Side-chain edits in a minibinder against an AraC family regulator

The target is an AraC family transcriptional regulator from Dictyoglomus, possibly a single domain of it.

Target sequence: MNVGKRIRETRKKHNMKLEDLAEKTGLSLSYISLIERGLKNPSLKALERIAKAFNLPTSYFFSEDNDETIETFLRTKTSLDEDERRMIIQLIKSLESKKGVRRTD

Starting binder sequence: SLEDIRFLSNIVDILYDKIVNNPDLFSEDDLKRFKGIFGTLFNDVAEEMKKAPAEETLNLLFSLASYYDTMQALIEAKKAQ

Folding the sequences together gives this model.
């Protein structure tokens, strides 16, 4: 699931129109629409504003439900090895759980 | 593809922000591994830039180079402690 689709699903779960999200985030309606449709990549600042509008951490859009998607992307689209991919996934997951990063391998 | 570049850009920005805002959580060895990760991704994105030049791809290259250099700076800071 891409980030834009996850934003759309979260918005609808909160019963928010595109206009409502635009107002809460200070982002233009057209920009949010393009992001949700996967036609525009949100900046980190945009993601932070969107996550704040939902009272969610920014990492929610790369949360545990998305870790298989991230792993598959890294495995198929990059030259990273298994250990490097695992390290990325664990760091992203640590944003959600607030547990420490594993430092002793 | 541009979709892949956008997805990767989000991932590396999140990694970078976590590392630079929490430098004490990461050992010198962790930082060397993240530096290697940014280097490998730079090479992958550079290959994509050759195939399909695009402003977003170029911006990601600059970000990866910057993140790579920042990892090196953090490594040096750890050695000085």
């Amino acid at each position: 699931m891409n980030v834009g689709k996850r934003i759309r699903e979260t918005r609808k779960k909160h019963n928010m129109k595109l206009e409502d999200l635009a107002e809460k985030t200070g982002l233009s309606l057209s920009y949010i629409s393009l992001i949700e449709r996967g036609l525009k990549n949100p900046s980190l600042k945009a993601l932070e504003r969107i996550a704040k509008a939902f009272n969610l951490p920014t990492s929610y859009f790369f949360s545990e439900d998305n870790d298989e998607t991230i792993e598959t992307f890294l495995r198929t689209k990059t030259s990273l090895d298994e250990d490097e991919r695992r390290m990325i996934i664990q760091l992203i997951k640590s944003l959600e759980s607030k547990k420490g990063v594993r430092r002793t391998d | 593809s541009l979709e892949d570049i956008r997805f990767l850009s989000n991932i590396v920005d999140i990694l970078y922000d976590k590392i630079v805002n929490n430098p004490d959580l990461f050992s010198e060895d962790d930082l060397k591994r993240f530096k290697g990760i940014f280097g490998t991704l730079f090479n992958d994105v550079a290959e994509e830039m050759k195939k399909a030049p695009a402003e977003e791809t170029l911006n990601l290259l600059f970000s990866l180079a910057s993140y790579y250099d920042t990892m090196q700076a953090l490594i040096e800071a750890k050695k000085a402690q």

All structures and binding effects described here are computed rather than measured, and they may be mistaken.

The first design applies L25I+D44E+E56Q to the starting binder, the initial parent. D44, in the binder's second helix, lies against target T78 and S79 and hydrogen-bonds to S79, including its backbone. Loop residue L25 only grazes target R103, and E56, in the third helix, has no lasting partner. The predicted effect is unfavorable for binding. No reliable pose emerges, so the new contacts are unknown. Glutamate may reach too far to keep the S79 hydrogen bonds, though the other edits could contribute.

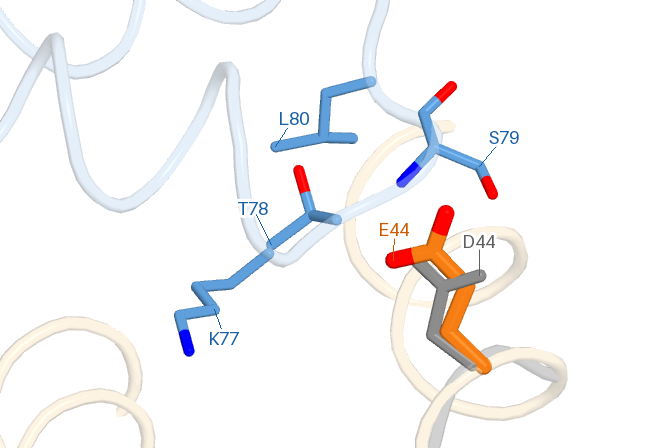
D44E near target K77, T78, S79 and L80, with the variant laid onto the parent's pose, the old side chain gray, the new one orange and the target blue. These views use one predicted model apiece and draw its polar contacts as dashes; the discussion ignores those that don't recur across predictions.

R6Q+D44E pairs the same glutamate with an edit in the first helix, where R6 rests against target N41. The combination is predicted to weaken binding, and its placement is uncertain. Recurrence casts suspicion on D44E, but R6Q also removes a charge and shortens a contacting side chain.

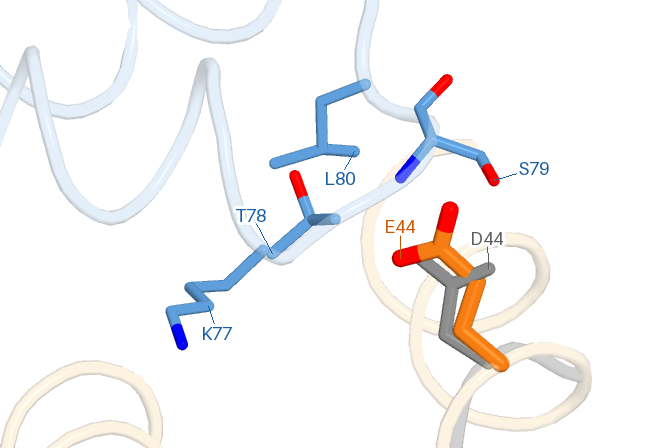
D44E beside target K77, T78, S79 and L80, with the variant superposed on the parent's pose.

In F7Y+D24F, the first-helix residue F7 starts out against target F62, I70 and F73, while loop residue D24 has no regular contact. The computed change in binding is essentially none, and the parent is kept. Y7 retains F62 and F73 but loses I70, and F24 finds no partner. The preserved aromatic ring probably does most of the work at position 7.

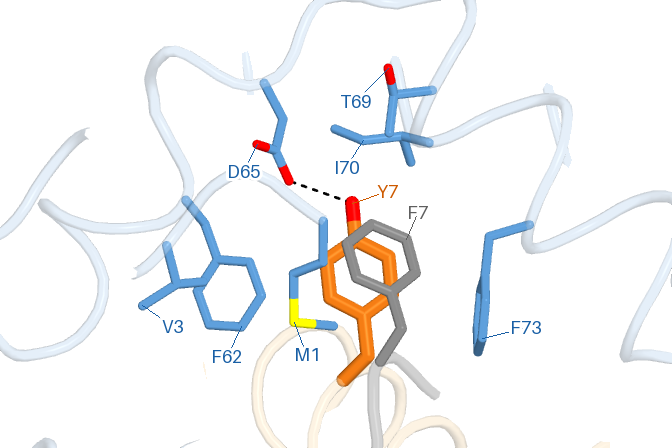
F7Y with target M1, V3, F62, D65, T69, I70 and F73.

E3Q+L25F+L41A alters E3, which has no stable contact in the first helix, L25 at the fringe near target R103, and L41, which meets target T78 and L80 from the second helix. Predicted association is strongly disfavored relative to the parent. The complex cannot be modelled with confidence. Cutting leucine back to alanine plausibly leaves a gap in the nonpolar interface, although that edit is not tested alone.

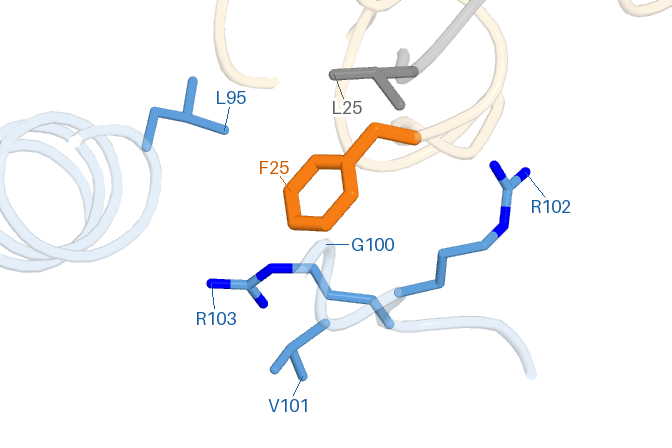
L25F with target L95, G100, V101, R102 and R103.

F26Y+S27Y+D44E combines the edit opposite target S79 with changes in the binder's loop, where F26 touches target L91 and S27 brushes R103. These edits make for a worse predicted binder, without a dependable pose. Every design containing D44E has fallen behind, consistent with a need for aspartate's shorter reach, but the added hydroxyl and bulk in the loop offer another explanation.

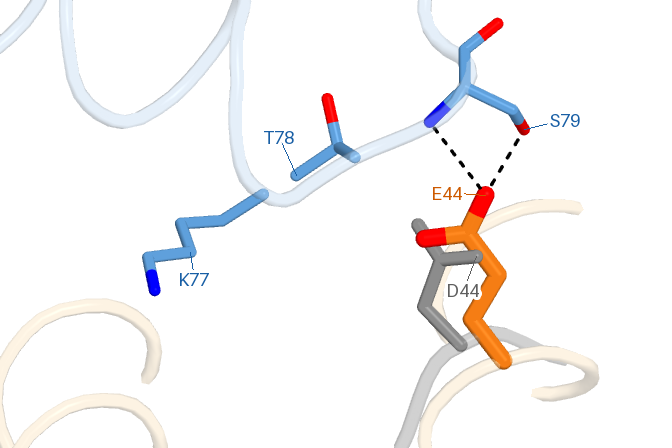
D44E alongside target K77, T78 and S79.

L15Q+I37F+D44Q involves both contacting helices. Binder L15 lies against target I88 and L91, I37 against L80, E84 and I88, and D44 bonds to S79. The computed effect is highly unfavorable for binding, and no pose is well defined. Each edit has a possible cost: a polar amide among hydrocarbons, a large ring in a space fitted to isoleucine, and a longer, neutral replacement for aspartate.

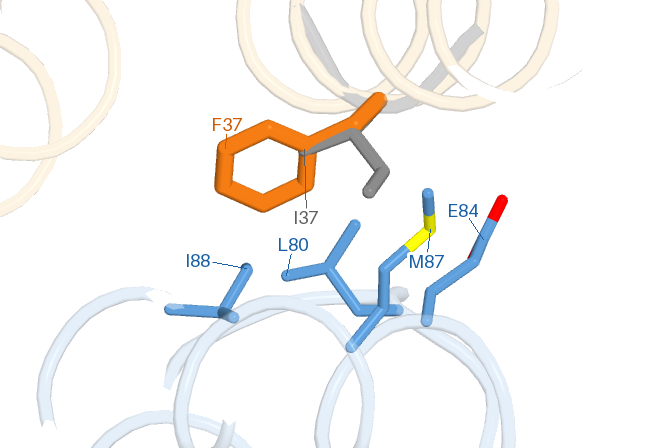
I37F among target L80, E84, M87 and I88, with the variant laid onto the parent's pose.

R6L+D30E+I37L changes R6 beside target N41 and I37 beside L80, E84 and I88. It also lengthens second-helix D30, which touches target M87 and forms a salt bridge with R103. The set is expected to weaken binding. With the binder's placement unresolved, the cause stays open. Leucine matches isoleucine in size but branches farther from the backbone, so even this conservative exchange may disturb the fit.

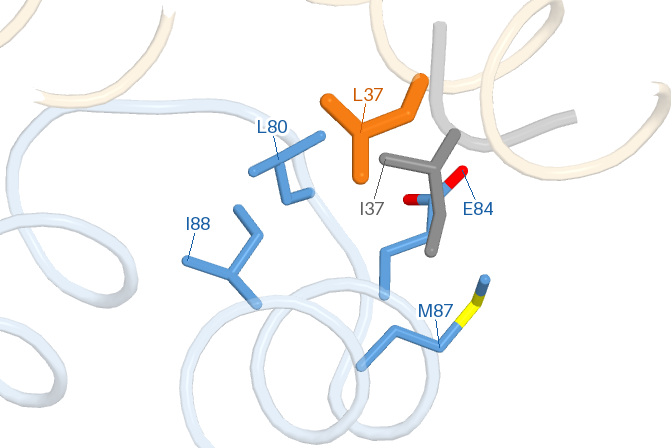
I37L with target L80, E84, M87 and I88.

R6V+I37A shortens both the arginine next to target N41 and the isoleucine next to L80, E84 and I88. The predicted change in binding is a decrease, again without a trustworthy pose. Alanine would cover less of the nonpolar patch, and valine is relatively poor at supporting a helix. Larger, equal-sized and smaller replacements for I37 have all accompanied losses, suggesting that shape matters, though always alongside other edits.

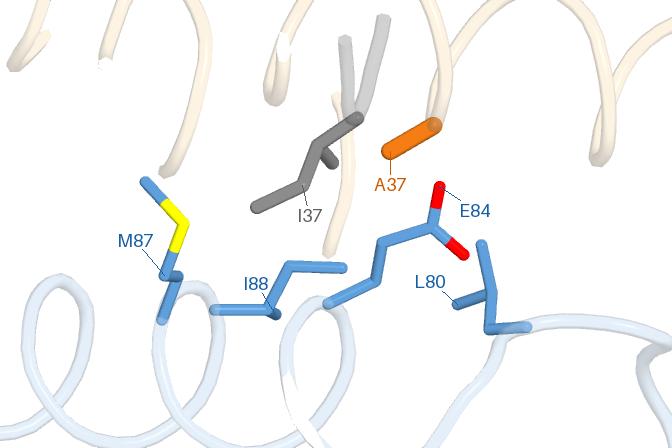
I37A with target L80, E84, M87 and I88.

N10F replaces a small polar residue in the first helix that touches target F62. Association is predicted to be greatly favored over the parent. F10 keeps F62 and reaches target V3, N41, P42 and L47. Nearby, binder E3 and F7 pick up target M1, with E3 hydrogen-bonding to its backbone, while binder K18 loses a hydrogen bond to target S94. This lone edit accounts for the gain, probably because the ring fills a largely hydrophobic pocket that asparagine leaves open. The design becomes the parent.

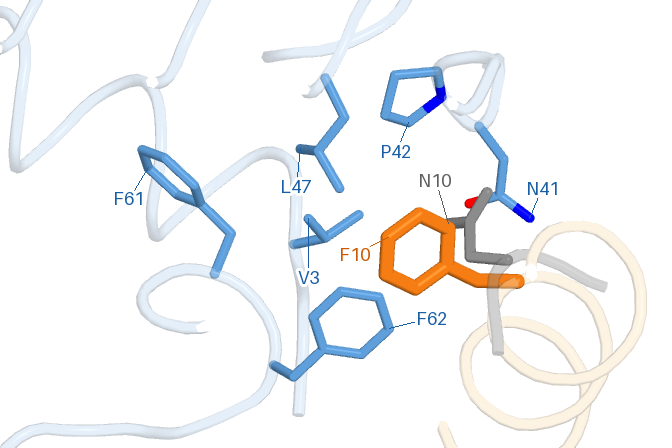
N10F amid target V3, N41, P42, L47, F61 and F62.

L8M+D30Q+L60Y spans all three helices. In this parent, L8 contacts target F73, D30 contacts M87, and L60 has no consistent partner. The edits make for a better predicted binder and are all carried forward. M8 and Q30 keep the same neighbors, Y60 stays off the interface, and binder E3 loses its packing against target M1. These contacts do not explain the gain.

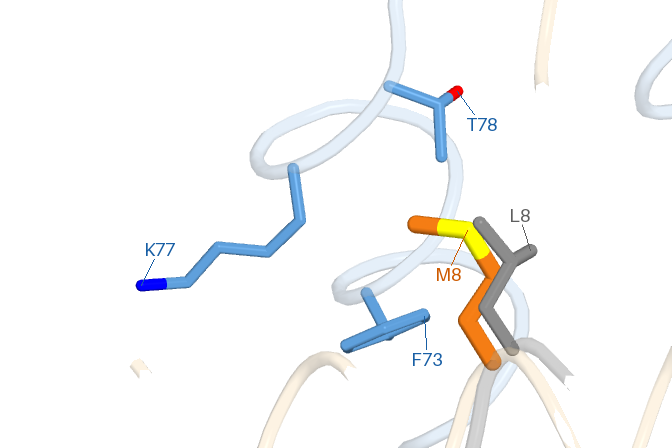
L8M near target F73, K77 and T78.

F26H exchanges the loop phenylalanine that leans on target L91. The predicted effect is strongly unfavorable for binding. H26 holds no steady contact, and binder L25 meets L91 instead. Binder K18 regains its bond to target S94, but D17 and K18 lose interactions with target L44, and I11 loses I70. The smaller, more polar ring seems a poor partner for leucine, and its effect appears to spread along the first helix.

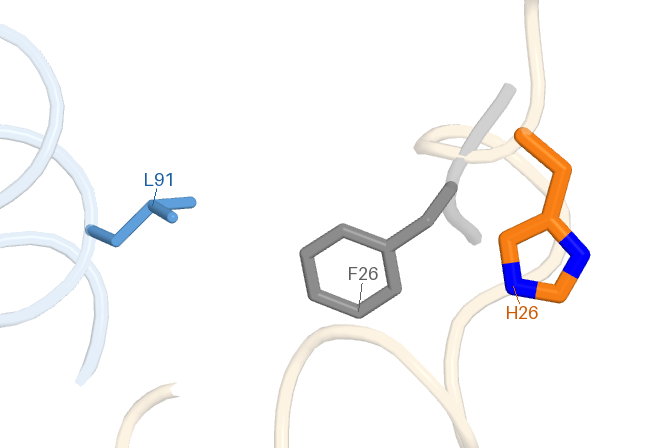
F26H and target L91.

I14L+D17E+F34Y changes first-helix I14, which touches target L44, L47 and F62, and D17, which rests on L44 and hydrogen-bonds to its backbone. Second-helix F34 covers target M87 and L91. The combination is computed to weaken binding severely. L14 trades L47 for L95, E17 preserves the aspartate's interactions, and Y34 adds a hydrogen bond to the M87 backbone. Elsewhere, binder I11, K18 and Q30 lose target I70, L44 and M87, respectively. Disturbed packing may outweigh the new bond, though no single edit can be blamed.

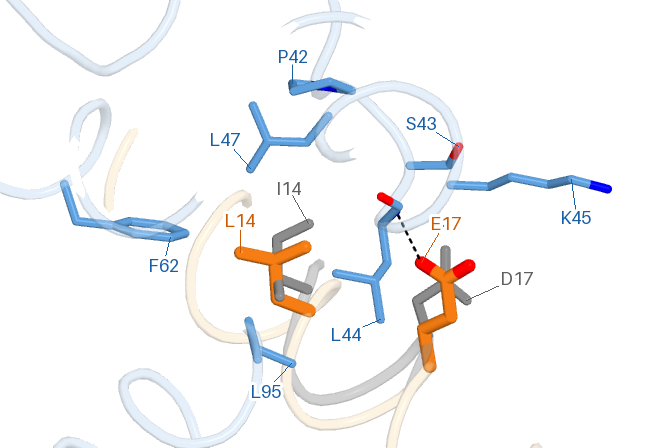
I14L and D17E with target P42, S43, L44, K45, L47, F62 and L95.

V12A+N21E changes two first-helix residues, neither in regular contact with the target. The predicted change in binding is an increase, and this design becomes the parent. A12 still has no partner, and E21 lies near the like charge of target E48. Binder M8 gains target K77 and T78, and a backbone hydrogen bond between binder R6 and target N41 replaces bonds from binder S9 and D13. Alanine and glutamate both favor helices more than the residues they replace, so the benefit may be indirect.

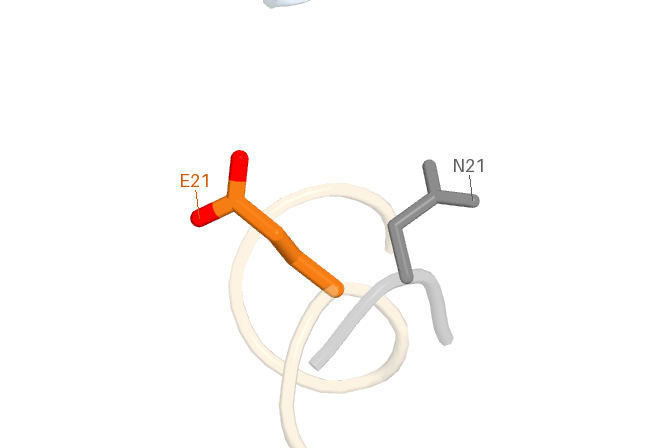
N21E, with no target residue near enough to be drawn.

G36H+I37K+T40Y alters a stretch of the second helix. G36 skims target E84, I37 sits against L80, E84 and I88, and T40 meets S79 and L80. Computed association is heavily disfavored relative to the parent, and no credible pose is found. Lysine might pair with E84, but it also brings charge to a mostly nonpolar patch, and the two new rings may crowd the interface.

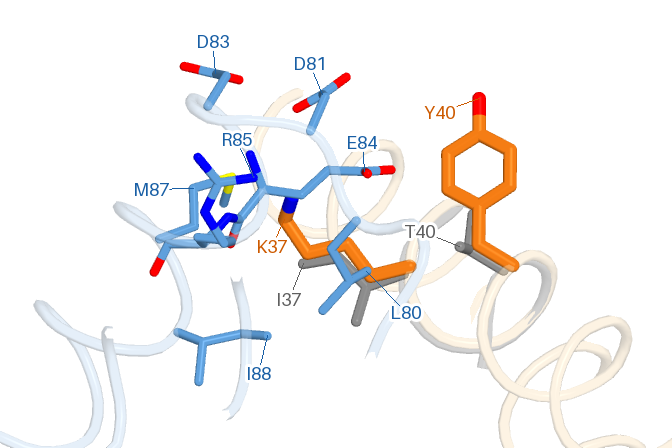
I37K and T40Y near target L80, D81, D83, E84, R85, M87 and I88, with the variant laid onto the parent's pose.

M8L+F10S+F34Y edits binder M8, which contacts target F73, K77 and T78, F10 in the pocket around L47 and F62, and F34 over M87 and L91. The result is a much worse predicted binder. L8 loses K77, S10 touches only L44, and Y34 keeps its neighbors. Hydrogen bonds to the backbones of target M1 and L44 disappear. Emptying the pocket is a likely cause, given the effect of N10F, but F34Y has now appeared in two large losses and may contribute.

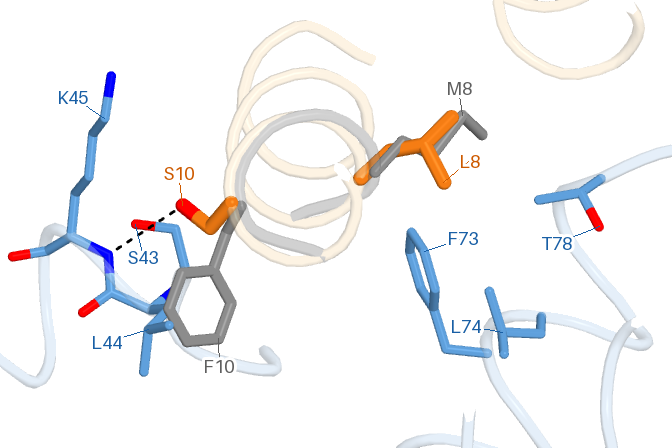
F10S and M8L with target S43, L44, K45, F73, L74 and T78, the parent binder laid onto the new pose.

L41M replaces the second-helix leucine that rests against target T78 and L80. The predicted effect is unfavorable for binding. M41 only brushes L80 and I88, and binder M8 loses target K77. Both methionine here and alanine in an earlier combination fall short, suggesting that the site calls for leucine's branched bulk as well as hydrophobicity.

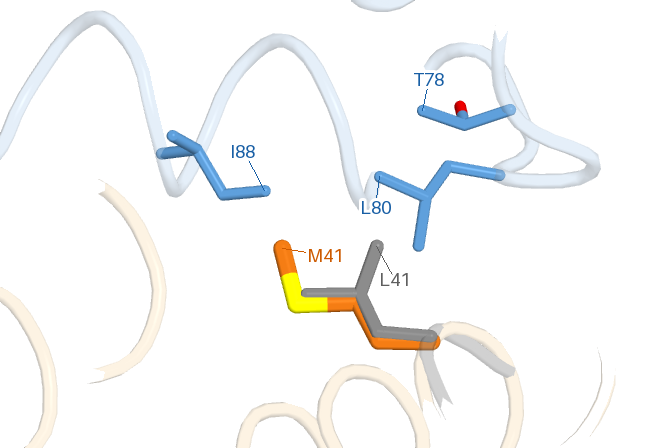
L41M with target T78, L80 and I88.

The best design overall carries L8M+N10F+V12A+N21E+D30Q+L60Y. Its interface is confidently modelled, and it is predicted to bind far better than the starting binder.

Final binder sequence: SLEDIRFMSFIADILYDKIVENPDLFSEDQLKRFKGIFGTLFNDVAEEMKKAPAEETLNYLFSLASYYDTMQALIEAKKAQ

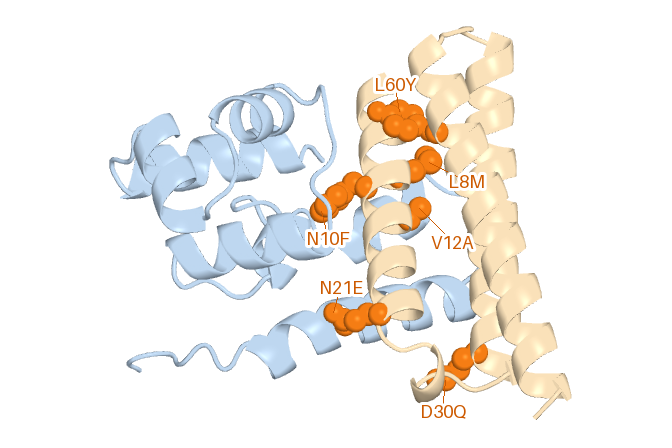
The whole final complex, with the target pale blue, the binder pale orange and side chains that differ from the start as orange spheres.

Against this target, the predictions favor a broad nonpolar face built from two helices and their connecting loop. Single edits give the clearest support to phenylalanine at binder position 10, in the pocket of target V3, P42, L47 and F62, phenylalanine at 26 against L91, and leucine at 41 against T78 and L80. Binder F7, M8 and I11 gather around target F73, with tyrosine apparently tolerated at 7. Binder I14 meets target L44 and F62, while L15, F34 and I37 cover the patch of L80, M87, I88 and L91.

Polar contacts complete the modelled interface. Binder D44 hydrogen-bonds to target S79, D17 to the L44 backbone, E3 to the M1 backbone and R6 to G38 and N41, while D4 and R33 form salt bridges with target K77 and D83. The predictions disfavor histidine at 26 and methionine at 41. On the weaker evidence of combined edits, they also argue against lengthening D44, replacing R6 or I37, adding a hydroxyl to F34, and putting small or polar side chains into the hydrophobic contacts.